Changing a minibinder against a Colwelliaceae histidine phosphatase family protein

The target is a histidine phosphatase family protein from Colwelliaceae.

Target sequence: MKKFSLMIAGILLTQPCLASDNFTLYLVRHAEKQADSKNPPLTQCGEERAKQLAMLLSTANIKSVYSTNYQRTMSTAAPLSSRQNIAIKNYDPKQLEQFSLHLKDHKENALIVGHSNTTPQLTQLLSNQKVDDLTEKEYQMLYQVQFIEGRSQLTLLNQPLSCL

Starting binder sequence: MNEEEIREMLGENADDVKREFEKHLALLREANRYGGDIESIMIALRRVFAEEYGLSADQIKAVLRLRFDQVRERGELPPAINELYEDMVKYS

Backbone model:
Amino acid sequence: MKKFSLMIAGILLTQPCLASDNFTLYLVRHAEKQADSKNPPLTQCGEERAKQLAMLLSTANIKSVYSTNYQRTMSTAAPLSSRQNIAIKNYDPKQLEQFSLHLKDHKENALIVGHSNTTPQLTQLLSNQKVDDLTEKEYQMLYQVQFIEGRSQLTLLNQPLSCL
Amino acid sequence: MNEEEIREMLGENADDVKREFEKHLALLREANRYGGDIESIMIALRRVFAEEYGLSADQIKAVLRLRFDQVRERGELPPAINELYEDMVKYS
């Protein structure tokens, strides 16, 4: 009986690495707000924080800017939006699960501005890590969520400005 | 925070704080019927909690979230007052 050598030509299917699928999300609470009102503007220090946030992210290749529809959140996003010529897109703070899926599917570097409760909650939805709510006096936290090859990594940063 | 956690936080003030909320909720409903200034009534309630009861901003938020959510869950919170609660308290 003759041995049949079956030569199987292996087809190596390579899929291209899509580096554009890597992206970073930057999440903040709105900056310092003025006293108790329905829709307070930022304080003077809050306006300075918003300007410094735009400078901090100036080299982060931001493609999208998101905010809830309040004066304090829109004003926090405004310096980056104006400097980079990126329109602010509103999102509904009542639909964070849906918004987190949008951000993960859109896959763009973004700034997201929210509130003392919704910003930690959205960060938790994005990172699958427990994130505590902010107290009413905390305005300095910056949440960085990096997506690299479908995996997320959360980094907690502090914005350097301290308001007196 | 739930009812028991709020009561523990407030201690001896718990019933008086609840009564103060109920008084201001009645004022909010009355003003809302006229298209009146419900924002000023909310500011006044928060001021009473801070100045008369010594509540911190976080304590006031926790109390108002519990009480407004209870009224809303019973179907008893007018839409304009619910919008005010969301704007001033829930999304801080």

All structures and outcomes here are computed predictions about the binding interface, not measurements.

Problem: Do the binder changes R65K and D87L affect binding?

Solution: They seem to: predicted binding weakens greatly, and the variant cannot be placed reliably on the target. Originally, binder D87 in helix 5 touches target K38 and hydrogen-bonds to Y70, while binder R65 only grazes target N117. Losing aspartate's polar group is a plausible cause, though the changes are not separated.

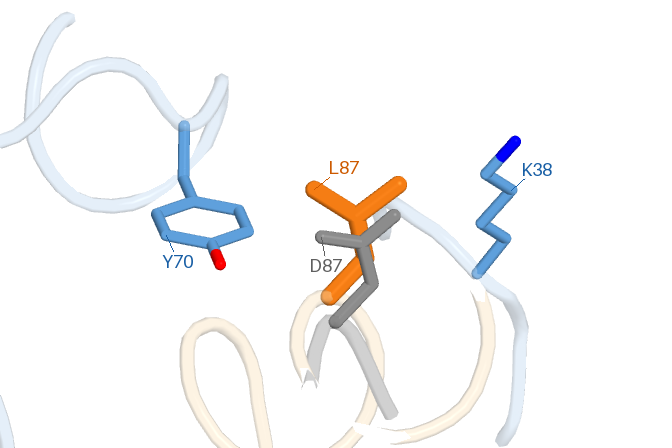
D87L laid onto the earlier pose near target K38 and Y70, with the old side chain gray, the new orange and target residues blue. Dashes in these pictures mark polar contacts in a single prediction; the text goes by what most predictions agree on, which may be fewer bonds.

Problem: What does D15E do to affinity?

Solution: Nothing meaningful; predicted affinity holds steady. Neither acid at this helix 2 position makes lasting contact with the target. The starting design remains the incumbent, the best so far.

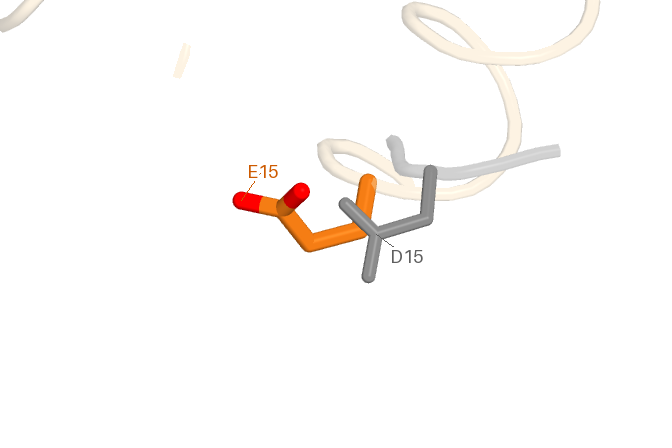
D15E, with no target residue close enough to draw.

Problem: In brief, what follows from I43N with M88D?

Solution: A steep decline in predicted binding, with no dependable bound arrangement. In the incumbent, binder I43 in helix 3 rests against target D36, and binder M88 in helix 5 against target S37 and K38. Polar replacements may spoil this packing.

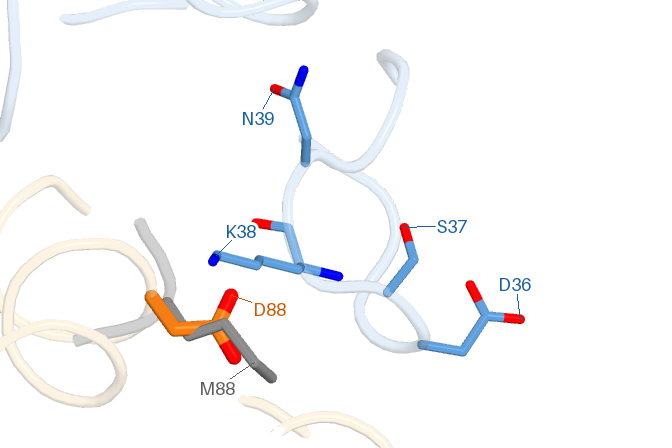
M88D beside target D36, S37, K38 and N39.

Problem: Does K61A with E86Q improve binding?

Solution: No, predicted binding is much worse, and the binder's placement becomes uncertain. Binder K61 in helix 4 normally pairs with target E136 and hydrogen-bonds to S116, while binder E86 in helix 5 pairs with target K94. Neutral replacements cannot form these salt bridges, and either loss could matter.

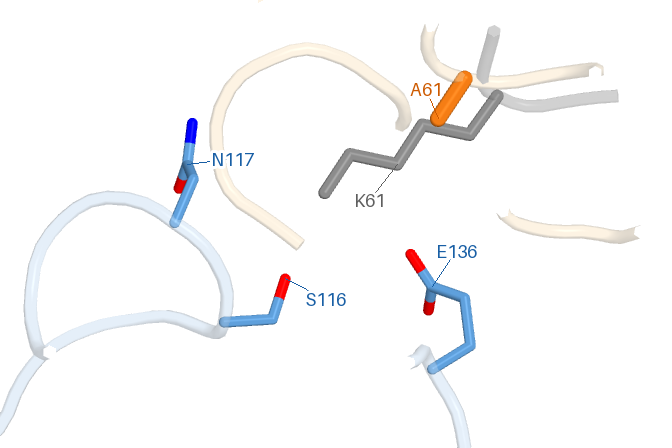
K61A beside target S116, N117 and E136.

Problem: Does A57E damage binding?

Solution: It doesn't; predicted binding improves, and this variant becomes the incumbent. Like alanine, the glutamate in helix 4 lies against target E136, but it brings like charges together, which hardly explains a gain. The benefit may arise at binder D87, which trades its hydrogen bond to target Y70 for one to the N39 backbone and a salt bridge with R72.

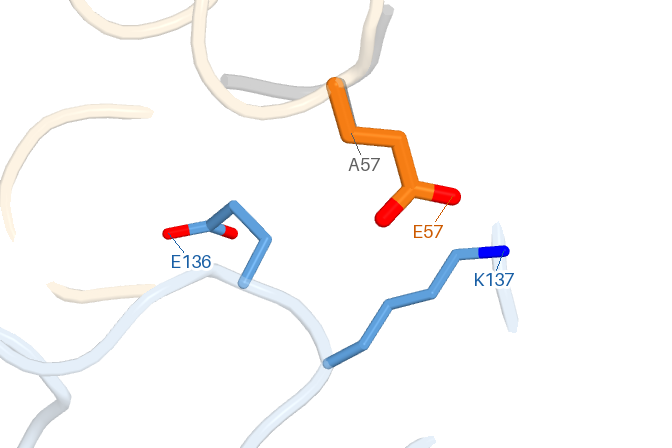
A57E beside target E136 and K137.

Problem: Does V71A affect binding?

Solution: It seems to: modelled binding weakens, so valine stays. Neither residue at this helix 4 position steadily touches the target, yet binder D87 returns to bonding target Y70, losing N39 and the R72 salt bridge. The smaller side chain may shift how the binder sits.

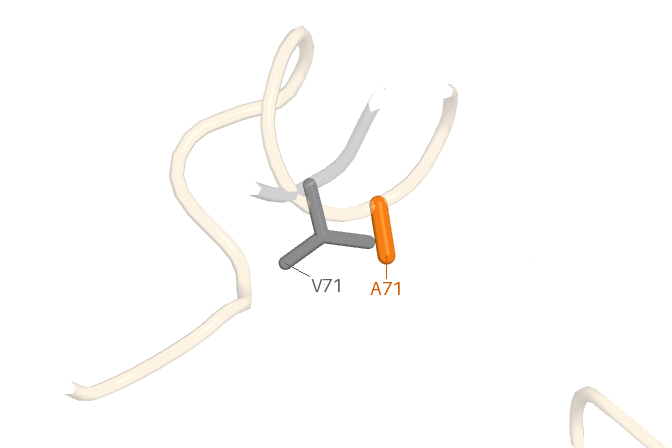
V71A, with no target residue close enough to draw.

Problem: What do N82D and K90L do to affinity?

Solution: They raise predicted affinity, and both helix 5 changes join the incumbent. Position 82 has no steady target contact either way, and position 90 keeps bonding to target N117 through its own backbone. Elsewhere, binder R65 gains a salt bridge with target D133, while binder S92 loses its side-chain bond to target S116. The benefit may be indirect, and neither change can be credited alone.

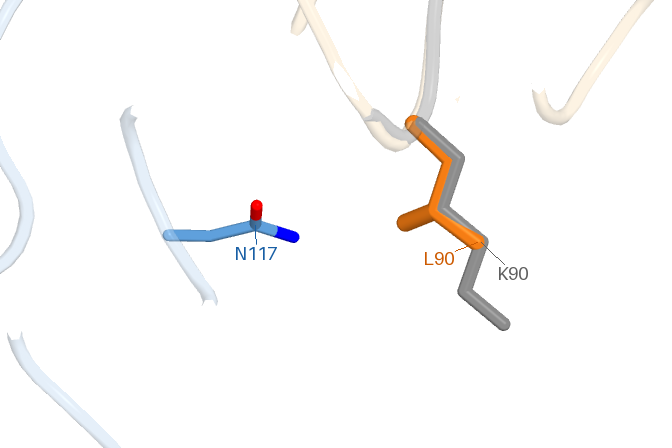
K90L beside target N117.

Problem: In brief, what follows from D58N with D87S?

Solution: A large decline in computed binding. Binder N58 in helix 4 keeps the contacts with target T135 and E136 while removing a like-charge pairing. Binder S87 bonds to the target K38 backbone but loses N39 and the R72 salt bridge, making it the likelier cause.

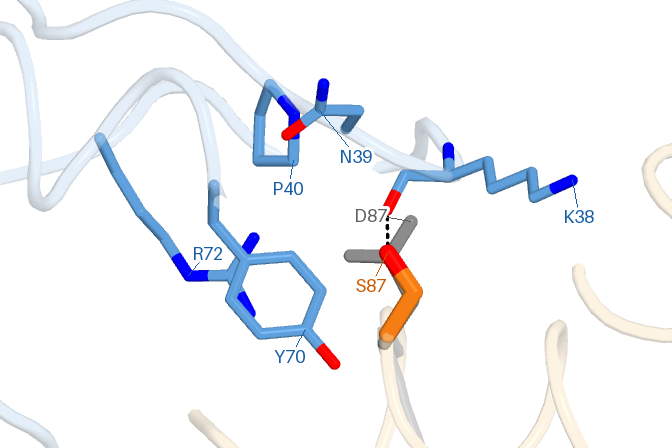
D87S among target K38, N39, P40, Y70 and R72.

Problem: Does E57A improve binding?

Solution: No, it makes predicted binding worse. Alanine still touches target E136, but binder D87 gives up target N39 and the R72 salt bridge for the Y70 hydrogen bond. This reversal supports the idea that binder E57 helps from a distance.

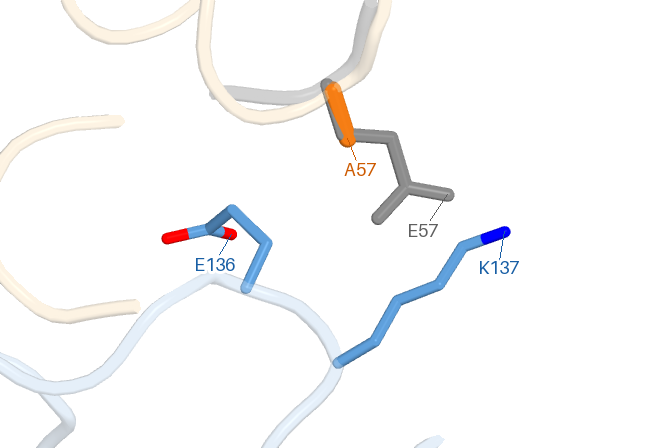
E57A beside target E136 and K137.

Problem: Does E39H with Y91R damage binding?

Solution: It does; predicted binding suffers badly. Binder H39 in helix 3 retains the bond to the target K38 backbone. In the binder's terminal loop, R91 keeps tyrosine's contacts with target Y70, P93 and H115 but loses T118. Binder helix 5 also loses some packing against target S37 and K38. A charge may suit the tyrosine's site poorly, though either change could be responsible.

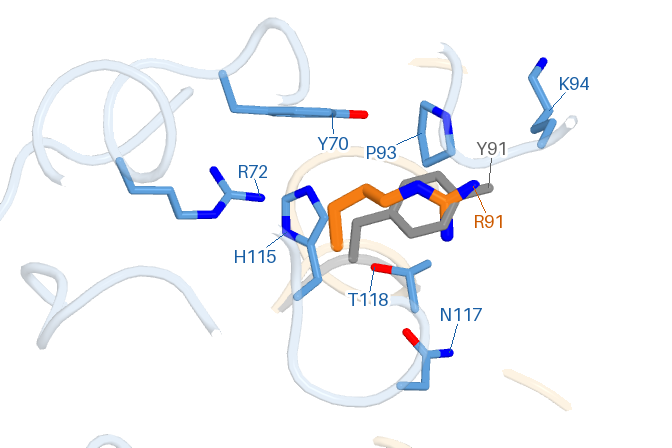
Y91R among target Y70, R72, P93, H115 and T118.

Problem: Does Y91M affect binding?

Solution: It seems to: predicted binding weakens. Methionine touches the same target residues as tyrosine, but binder D87 loses target N39 and its own backbone's bond to R72. A flexible chain probably fills this site less well than a flat aromatic ring.

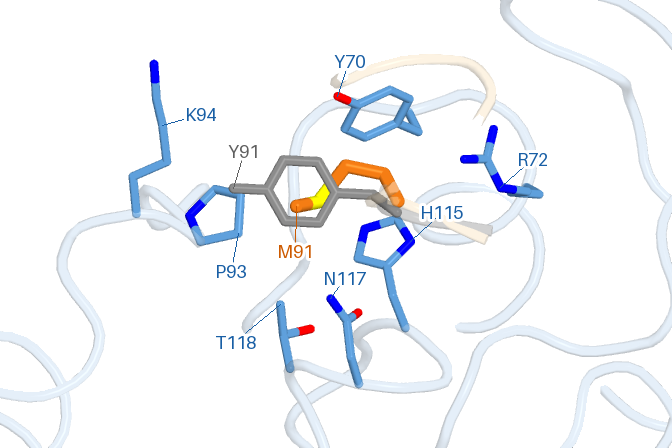
Y91M among target Y70, R72, P93, H115 and T118.

Problem: What do E57H and M88S do to affinity?

Solution: They lower predicted affinity sharply. Histidine still meets target E136, but the small serine only brushes target S37 and K38, where methionine fits closely. Binder E39 and I43 also lose their packing against target K38 and D36, respectively. A looser hold on this loop may add to the cost of removing the glutamate.

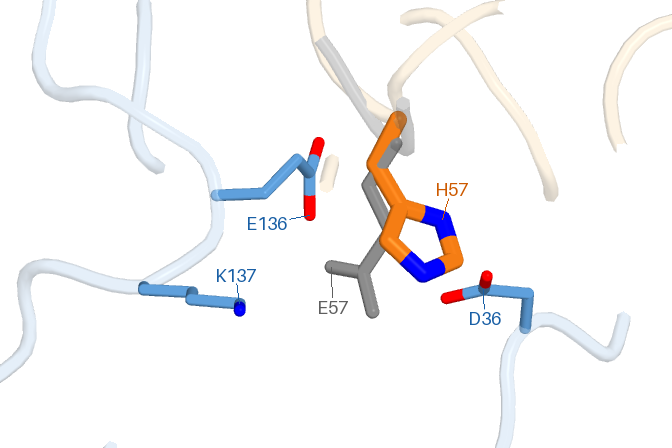
E57H near target D36, E136 and K137.

Problem: In brief, what follows from R47H with D87L?

Solution: A large decline in modelled binding. Binder H47 in helix 3 gains a hydrogen bond to target D36, where arginine has no steady contact. Binder L87 still leans on target K38 and Y70, but cannot bond to the N39 backbone or pair with R72. Those losses appear to outweigh the new bond.

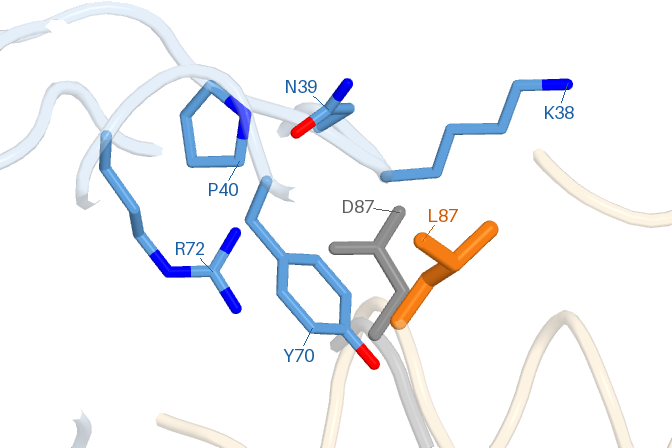
D87L among target K38, N39, P40, Y70 and R72.

Problem: Does E57Y improve binding?

Solution: No, predicted binding is far worse. Tyrosine reaches target K137 as well as E136, but binder I43 loses target D36 and binder D87 loses target N39. The bulky ring may gain local contact by displacing the binder elsewhere.

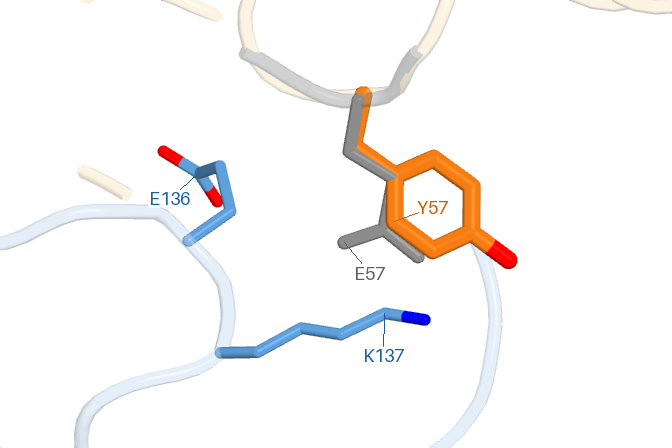
E57Y beside target E136 and K137.

Problem: Does R47I with K61Y damage binding?

Solution: It does; computed binding suffers greatly. Position 47 has no lasting target contact before or after. Binder Y61 touches target E136 but lacks lysine's salt bridge to it and hydrogen bond to S116, and binder R65 loses target D133. Removing the positive charge beside this acidic stretch is the likely cause.

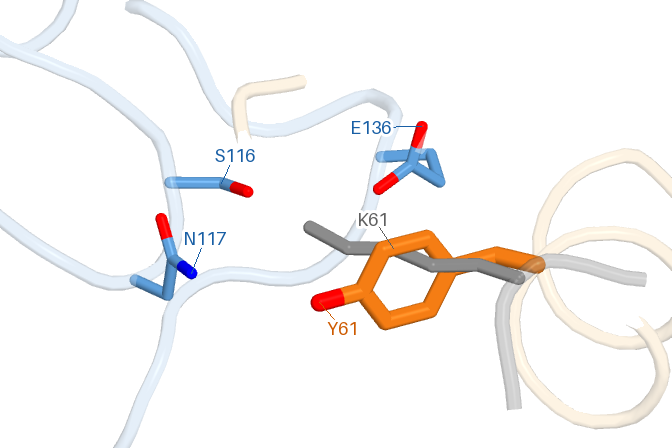
K61Y beside target S116, N117 and E136.

Problem: Do E39R and D87E affect binding?

Solution: They seem to: predicted binding weakens severely, and the incumbent stands. Binder R39 loses the bond to the backbone of target K38 and puts a positive charge near that lysine. Binder E87 keeps the bond to target N39 but loses the R72 salt bridge, suggesting that length matters as well as charge.

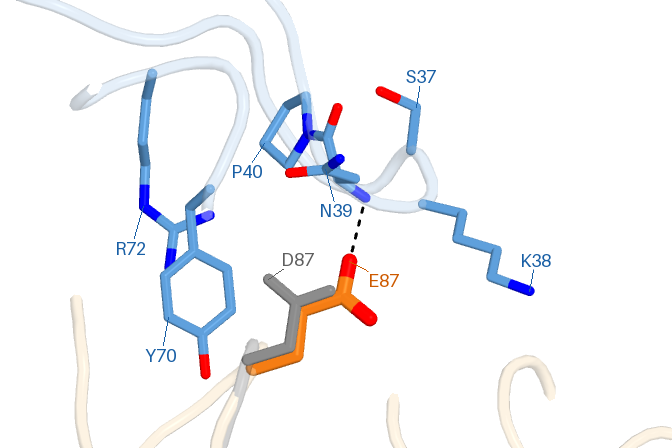
D87E among target S37, K38, N39, P40, Y70 and R72.

The best design overall carries A57E, N82D and K90L. It is predicted to bind far better than the start, with a confidently modelled interface.

Final binder sequence: MNEEEIREMLGENADDVKREFEKHLALLREANRYGGDIESIMIALRRVFAEEYGLSEDQIKAVLRLRFDQVRERGELPPAIDELYEDMVLYS

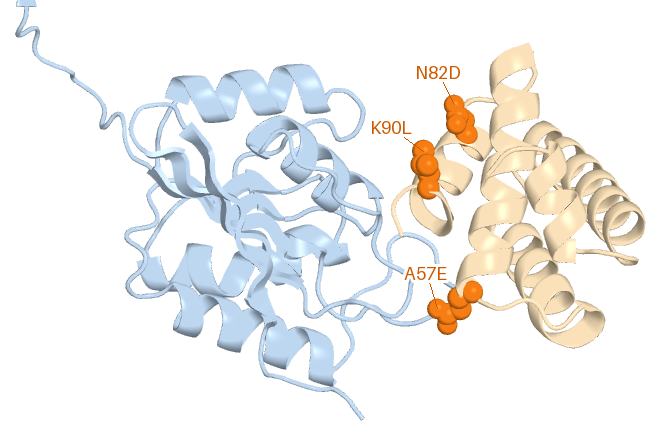
The final complex, with the target pale blue, the binder pale orange and side chains that differ from the start as orange spheres.

The predictions favor a short acid at binder position 87, reaching target N39 and R72, and an aromatic ring at 91, against target Y70, P93, H115 and T118. They favor complementary charges, with binder K61, R65 and E86 facing target E136, D133 and K94, respectively. Along the target's D36 to K38 loop, they favor hydrophobic binder residues I43 and M88 and a hydrogen bond from binder E39. Much of this is inferred from paired changes, and binder D82 and L90 are supported only together.

Single changes favor tyrosine over methionine at binder position 91, glutamate over alanine or tyrosine at 57 despite the neighboring target acid, and valine over alanine at 71 despite its lack of target contact. The predictions argue against neutralizing the salt bridges, putting small polar residues at 88, or gaining a local contact at the expense of those made by binder D87.